Designing a minibinder against a plant OTU ubiquitin thioesterase

The surface this binder covers is a patch of helices, strands and connecting loops, where aromatic and aliphatic side chains lie among charged ones. It belongs to an OTU ubiquitin thioesterase from flowering plants, and the binder is a helical protein of 85 residues.

Target sequence: MSKPEKSRLTVEEEEEDDPSRLPVIRVAGDGRCLFRAVVYGACLRSGDPSPTLSKQKQLADDLRNKVVDEFIKRRAKTEWFLEGDFGTYTKQMRKSHTWGGEPELLMCSHVLRMPIRVVMQEGKKNGGMKVIADYGQEYGNECPIQVLYHDYGHYDVLKTSPISNPSHS

Starting binder: MLTEEEIRRVVERMMRKHRGNRELIEEMVAIKQLPFWREEALRNLRKKVERKPSPELKLILKIHKEAKEIVERLEEERRERERRQ

The two are predicted to dock like this:
Amino acid sequence: MSKPEKSRLTVEEEEEDDPSRLPVIRVAGDGRCLFRAVVYGACLRSGDPSPTLSKQKQLADDLRNKVVDEFIKRRAKTEWFLEGDFGTYTKQMRKSHTWGGEPELLMCSHVLRMPIRVVMQEGKKNGGMKVIADYGQEYGNECPIQVLYHDYGHYDVLKTSPISNPSHS
Amino acid sequence: MLTEEEIRRVVERMMRKHRGNRELIEEMVAIKQLPFWREEALRNLRKKVERKPSPELKLILKIHKEAKEIVERLEEERRERERRQ
Repeated sequence: MSKPEKSRLTVEEEEEDDPSRLPVIRVAGDGRCLFRAVVYGACLRSGDPSPTLSKQKQLADDLRNKVVDEFIKRRAKTEWFLEGDFGTYTKQMRKSHTWGGEPELLMCSHVLRMPIRVVMQEGKKNGGMKVIADYGQEYGNECPIQVLYHDYGHYDVLKTSPISNPSHS
Repeated sequence: MLTEEEIRRVVERMMRKHRGNRELIEEMVAIKQLPFWREEALRNLRKKVERKPSPELKLILKIHKEAKEIVERLEEERRERERRQ
């Protein structure tokens, strides 16, 4: 028993993107997972078709390189928090199987000019889901890309609704 | 998480001690609410200062620690007010 799409707008859309209510979309654990999750989330946010595995790989590798370019552009503000030598770090991060983390999510927000929310599942039945970071709020607070961080360093994406006013005029 | 007003008050407090460093202070205070920046970034910074000290890194470390201390104090005070209610 389903209602017309117009009547759904009044009931379901007032709920914020509560991470415990969003389905999890799994991405491949091939070292690109942070970037796969972000590009998938960007597609969800824009209302674009869900990317195939091959498209995810292409978009993730492209995003990774733009993120490294962004680190270099912002070196004066980024070098202090990166592990080890900046040149070594950025060179390593360009490799397609290098795991990303919080610094890369921050840069993703700048590259995409979109808000990104990091959610962590706190283990078993007592943990639940918890927001642990928000990046890119200067680009707006509506419908952030939501990535799910697992303890092992893997990222998946939460199935968010598209941004509510996607006018392209 | 700290409110916009709490962040502003911390920035103004630190500006009295670190004139000319407003942008750095604002950045440090804004991100101190996040787990990575409070813990892992501090670890990385301490290692960089230990390996090759510089005036710039020492200043960043000093501001980092002060921002962390003030943010933690505000969080503790909020918890105490909630307990007394």

All structures and outcomes here come from computer predictions of the interface, not from measurement. Each round mutates the baseline, the best design so far, and is compared with it. Mutations are always in the binder.

What happens when leucine 34 goes to serine and tryptophan 37 to phenylalanine? The result is a far better predicted binder. Leu34, in a loop, lay against the target's Ala133 and Tyr135, whereas Ser34 donates a hydrogen bond to its Glu102. In the third helix, Phe37 gives up tryptophan's hydrogen bond to the target's Tyr135 but packs against that ring, keeps Phe81 and Pro103, and adds Glu102 and Leu106. The smaller ring may settle better into this largely nonpolar site, though the two effects cannot be separated here. Both mutations enter the baseline.

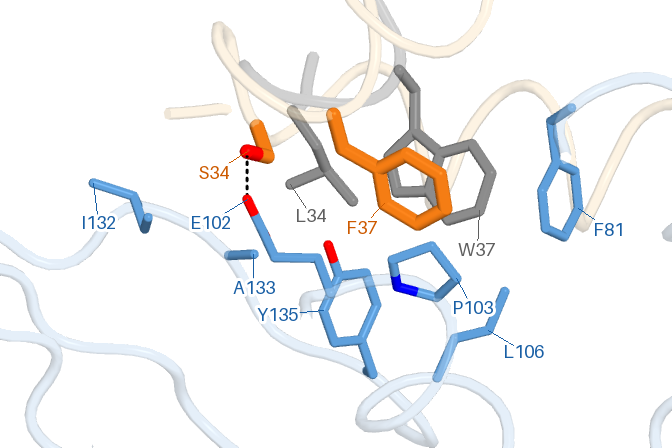
Leucine 34 to serine and tryptophan 37 to phenylalanine near the target's Phe81, Glu102 and Tyr135, with old side chains gray, new ones orange and target residues blue. Dashes in these pictures mark polar contacts in a single prediction; the text goes by what most predictions agree on, which may be fewer bonds.

How does the design respond to histidine 64 to phenylalanine with alanine 67 to valine? It scores above the baseline, and both are kept. In the fourth helix, Phe64 rests on the target's Trp80 as histidine did, while position 67 has no lasting target contact either way. A less polar ring may suit the tryptophan better, but valine could also contribute from within the binder.

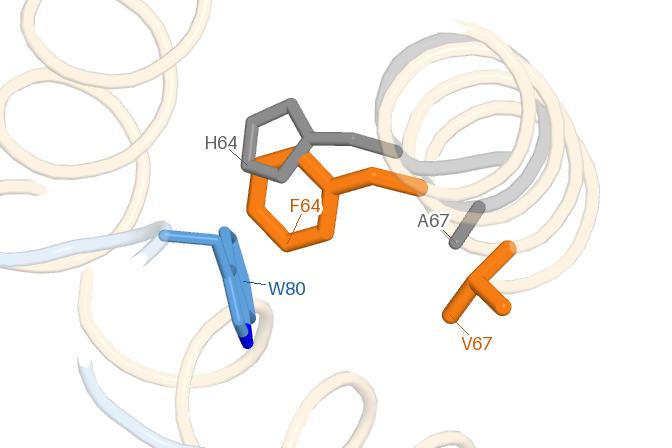
Histidine 64 to phenylalanine and alanine 67 to valine, with the target's Trp80.

What about serine 34 to arginine with proline 35 to methionine? The pair is predicted to be very harmful and is dropped. Arg34 lies against the target's Ile132 and Ala133 instead of hydrogen bonding to Glu102, and Met35 loses proline's faint contact with Ile132. The missing bond may matter, as may the loss of proline's stiffness in the loop.

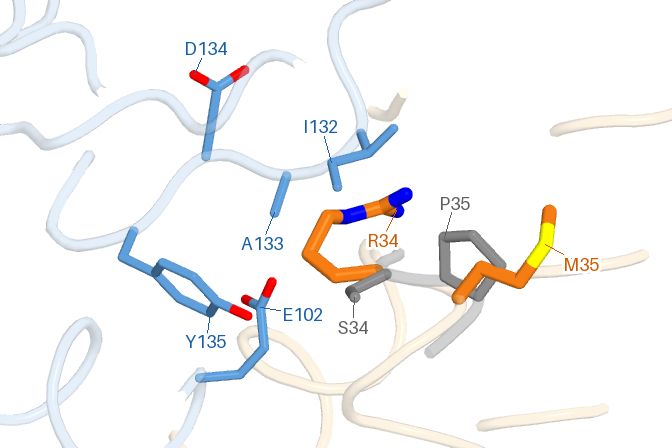
Serine 34 to arginine and proline 35 to methionine near the target's Glu102, Ile132 and Ala133.

And serine 34 to leucine, on its own? This is a much poorer predicted binder, so serine stays. The complex can no longer be modelled with confidence, leaving no reliable contacts for Leu34. Leucine cannot hydrogen bond to the target's Glu102 through its side chain, which suggests that a small polar residue matters here in the current design.

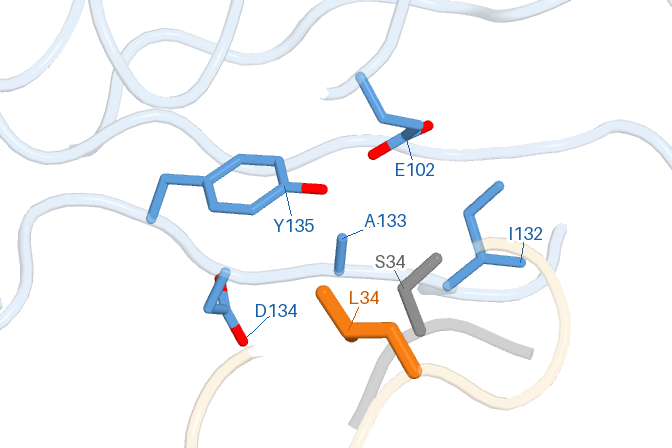
Serine 34 to leucine near the target's Glu102, Ala133 and Tyr135.

What follows from glutamate 40 to aspartate with alanine 41 to serine? The design scores far below the baseline and is set aside. In the third helix, the shorter Asp40 loses a glancing contact with the target's Pro103, while Ser41 grazes Trp80 and Phe81 as alanine did. These small shifts explain little. Both new residues favor helices less, and a hydroxyl may sit badly beside aromatic rings.

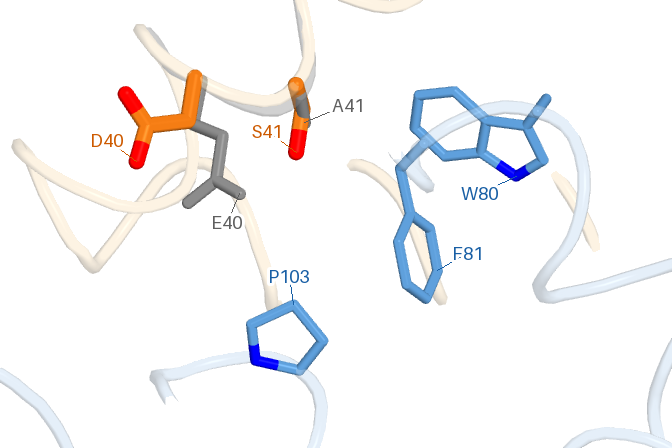
Glutamate 40 to aspartate and alanine 41 to serine, with the target's Trp80, Phe81 and Pro103.

Where does lysine 32 to alanine take us? It gives a far better predicted binder and joins the baseline. Neither side chain, in the second helix, has a steady contact with the target, so contacts do not explain the gain. Alanine may steady the helix ahead of the loop carrying Ser34.

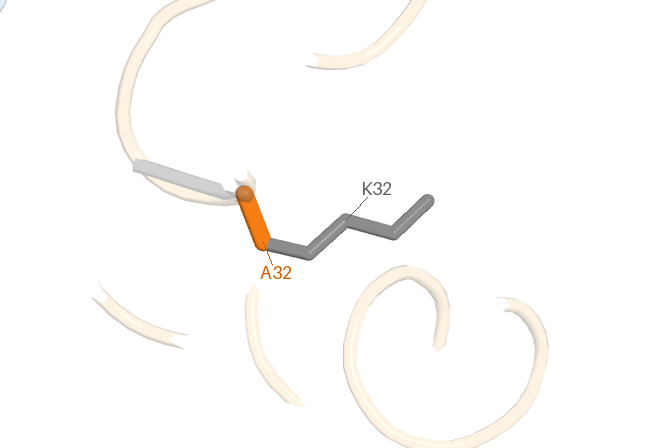
Lysine 32 to alanine, with no target residue near enough to draw.

How do histidine 18 to asparagine and phenylalanine 36 to isoleucine fare? Together they are predicted to be harmless, but bring no gain, and the baseline stands. Position 18, in the first helix, makes no stable target contact. At the start of the third helix, Phe36 lay on the target's Met120 and Ile132, and Ile36 meets Tyr149 instead, apparently an even trade of nonpolar contacts.

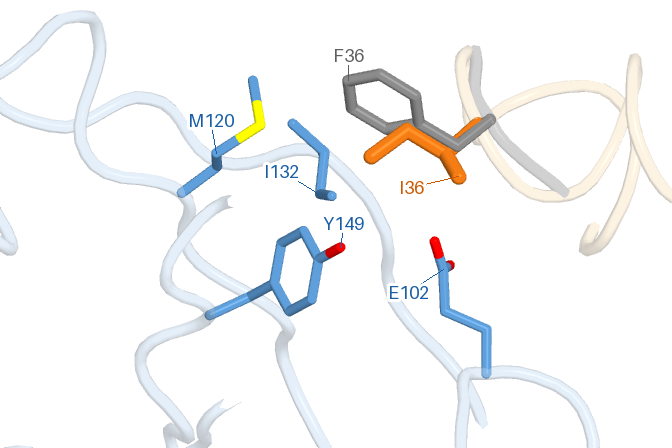
Phenylalanine 36 to isoleucine among the target's Met120, Ile132 and Tyr149.

What do we get from arginine 51 to lysine with serine 54 to threonine? The design scores about level with the baseline, and neither is adopted. Position 51 in the third helix and position 54 in the following loop hold no steady contact with the target, before or after, and each keeps its chemical character.

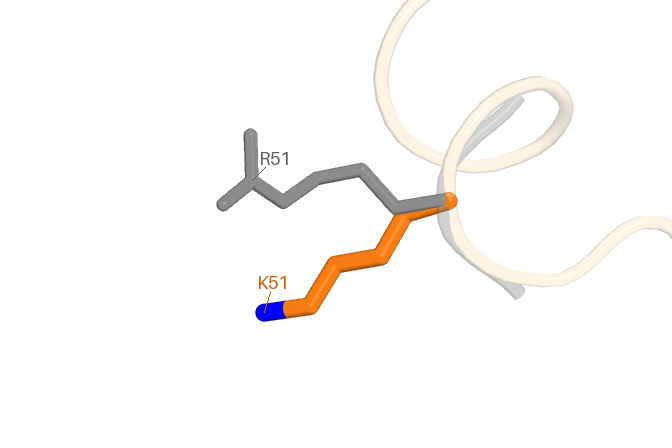
Arginine 51 to lysine, with no target residue close enough to show.

What if phenylalanine 36 goes to leucine and alanine 41 to leucine? The predicted binder is much poorer, and both are discarded. Leu36 leaves the target's Met120, keeps Ile132, and meets Glu102 and Tyr149. Leu41 touches Trp80 and Phe81 as alanine did, but the binder's Phe64 loses Trp80. A new salt bridge from the binder's Lys47 to the target's Glu83 does not rescue the design. Bulk at 41 may disturb the packing around the tryptophan, although Leu36 could share the blame.

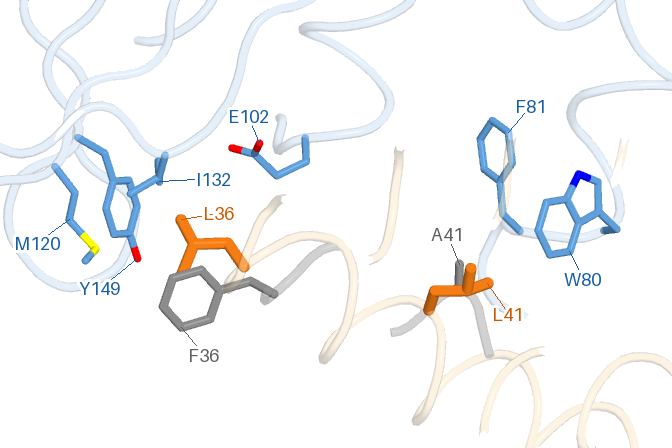
Phenylalanine 36 to leucine and alanine 41 to leucine, with the target's Trp80, Phe81, Ile132 and Tyr149.

What comes of glutamate 23 to glutamine with phenylalanine 37 to lysine? This combination is predicted to be strongly harmful and goes no further. In the second helix, Glu23 formed a salt bridge with the target's Lys77, which neutral Gln23 merely touches. Lys37 retains the target's Glu102 and Pro103 but loses Phe81 and Tyr135. Either the lost charge pair or the lost aromatic packing could be responsible.

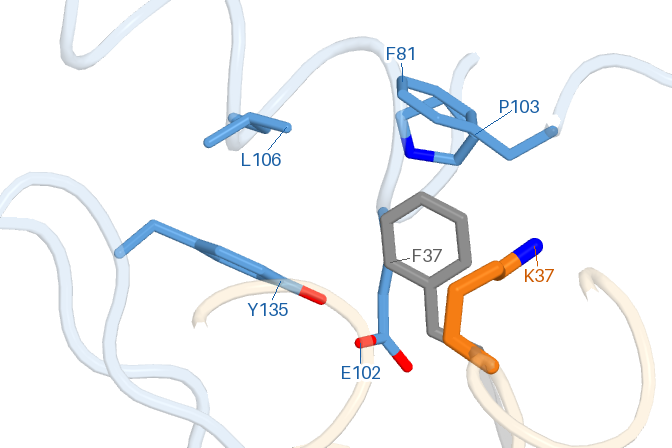
Phenylalanine 37 to lysine among the target's Phe81, Glu102, Pro103 and Tyr135.

What does phenylalanine 36 to isoleucine do alone? It scores much the same as the baseline, which keeps phenylalanine. Ile36 again exchanges the target's Met120 and Ile132 for Tyr149, so this position does not seem to need an aromatic ring.

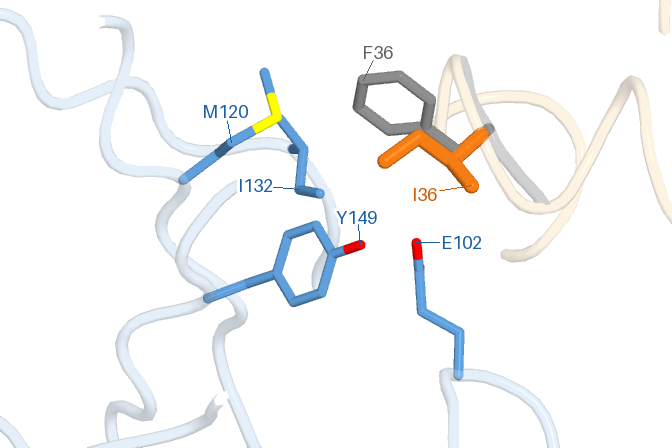
Phenylalanine 36 to isoleucine, with the target's Glu102, Met120, Ile132 and Tyr149.

How about alanine 41 to glutamine with leucine 45 to lysine? The design falls far below the baseline and is not kept. Both original residues packed against the target's Trp80, and Ala41 against Phe81 too. Now Gln41 only brushes Glu83, and Lys45 hydrogen bonds to the backbone of Glu79 and Leu82. The binder's Leu24 also loses Trp80, and its Asn44 loses a hydrogen bond to the Phe81 backbone. The new polar contacts seem a poor substitute for a nonpolar cover over the tryptophan.

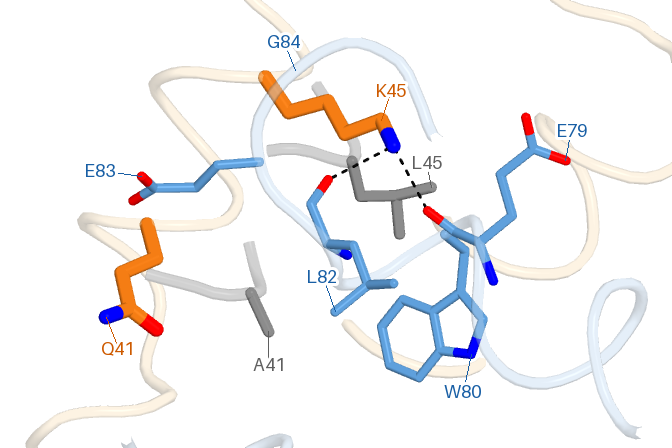
Alanine 41 to glutamine and leucine 45 to lysine near the target's Glu79, Trp80, Leu82 and Glu83, with the old binder laid onto the new pose.

What is the effect of arginine 51 to lysine by itself? It is predicted to be neutral, and arginine remains. Both side chains are positive and neither engages the target steadily, so the interface has little to respond to.

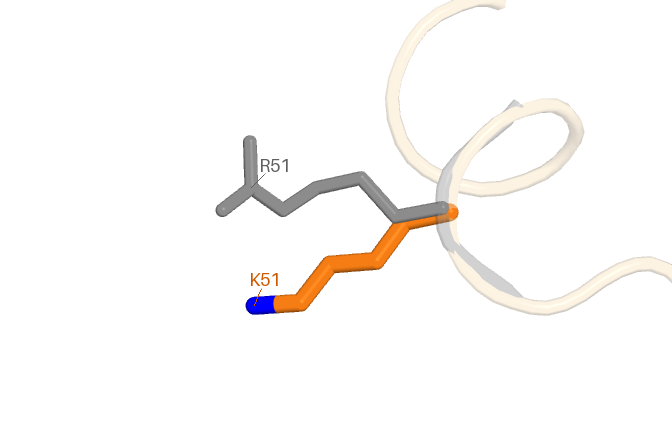
Arginine 51 to lysine, with no target residue within drawing range.

Where do proline 35 to tyrosine and phenylalanine 64 to tyrosine leave the design? It is about as good a predicted binder as before, so the baseline holds. Tyr35 keeps proline's contact with the target's Ile132, reaches Lys130, and forms a backbone hydrogen bond with Ile132. Tyr64 stays on Trp80, while the binder's Ala41 loses Phe81. The added contacts bring no net benefit, perhaps because gains and losses cancel.

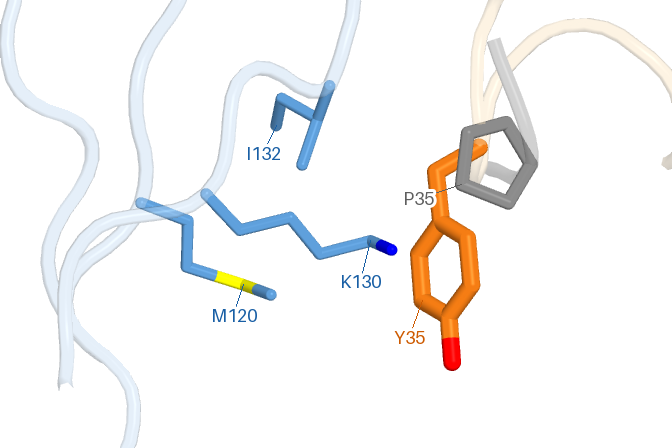
Proline 35 to tyrosine beside the target's Met120, Lys130 and Ile132.

What happens with phenylalanine 36 to tyrosine and isoleucine 60 to leucine? The pair is predicted to be harmless but no help, and is not carried forward. Tyr36 still lies on the target's Met120 and Ile132, and Leu60, in the fourth helix, still meets Trp80. Similar side chains appear to do the same jobs.

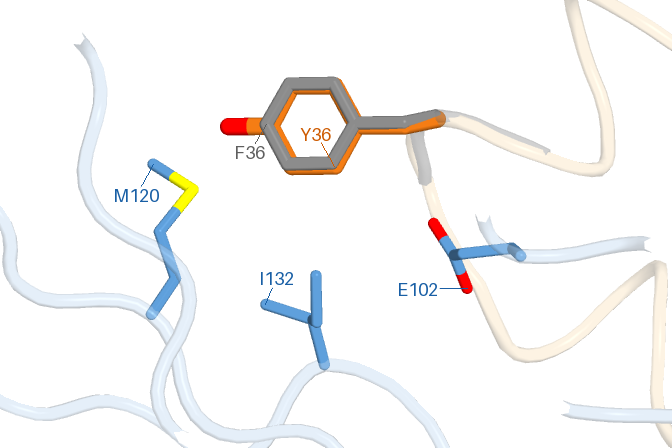
Phenylalanine 36 to tyrosine, with the target's Glu102, Met120 and Ile132.

The best design overall carries Ala32, Ser34, Phe37, Phe64 and Val67. It is a far better predicted binder than the starting design, with a confidently modelled interface.

Final binder: MLTEEEIRRVVERMMRKHRGNRELIEEMVAIAQSPFFREEALRNLRKKVERKPSPELKLILKIFKEVKEIVERLEEERRERERRQ

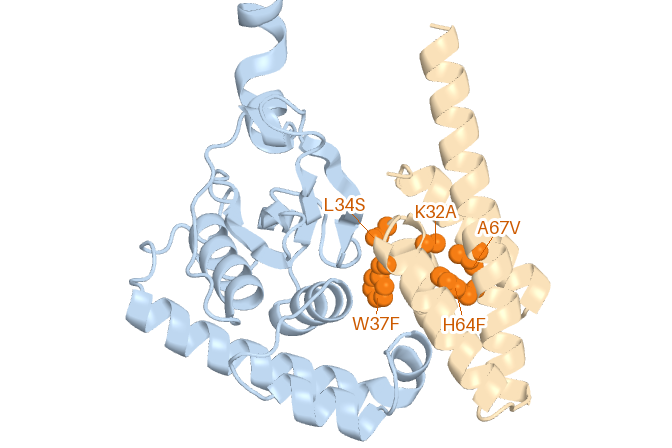
The final complex, with the target pale blue, the binder pale orange and the side chains that differ from the start as orange spheres.

So what does this target want? The predictions favor a largely nonpolar cradle for its Trp80, built from the binder's Leu24, Met28, Ile31, Ala41, Leu45, Ile60 and Phe64. They favor phenylalanine at binder position 37, against the target's Phe81, Pro103 and Tyr135, and serine at 34, hydrogen bonded to Glu102. Alanine is preferred to lysine at 32, despite making no steady contact.

Around this core, the binder's Asn44 and Lys48 hydrogen bond to the target's backbone at Phe81, Leu82 and Gly84, while its Glu23 and Glu27 pair with the target's Lys77 and Arg74, though none is tested alone. Binder position 36 accepts phenylalanine, isoleucine or tyrosine, and 51 takes arginine or lysine.

The predictions argue against leucine at 34. On the evidence of paired mutations only, they also discourage arginine there, lysine at 37 or 45, and anything larger or more polar than alanine at 41.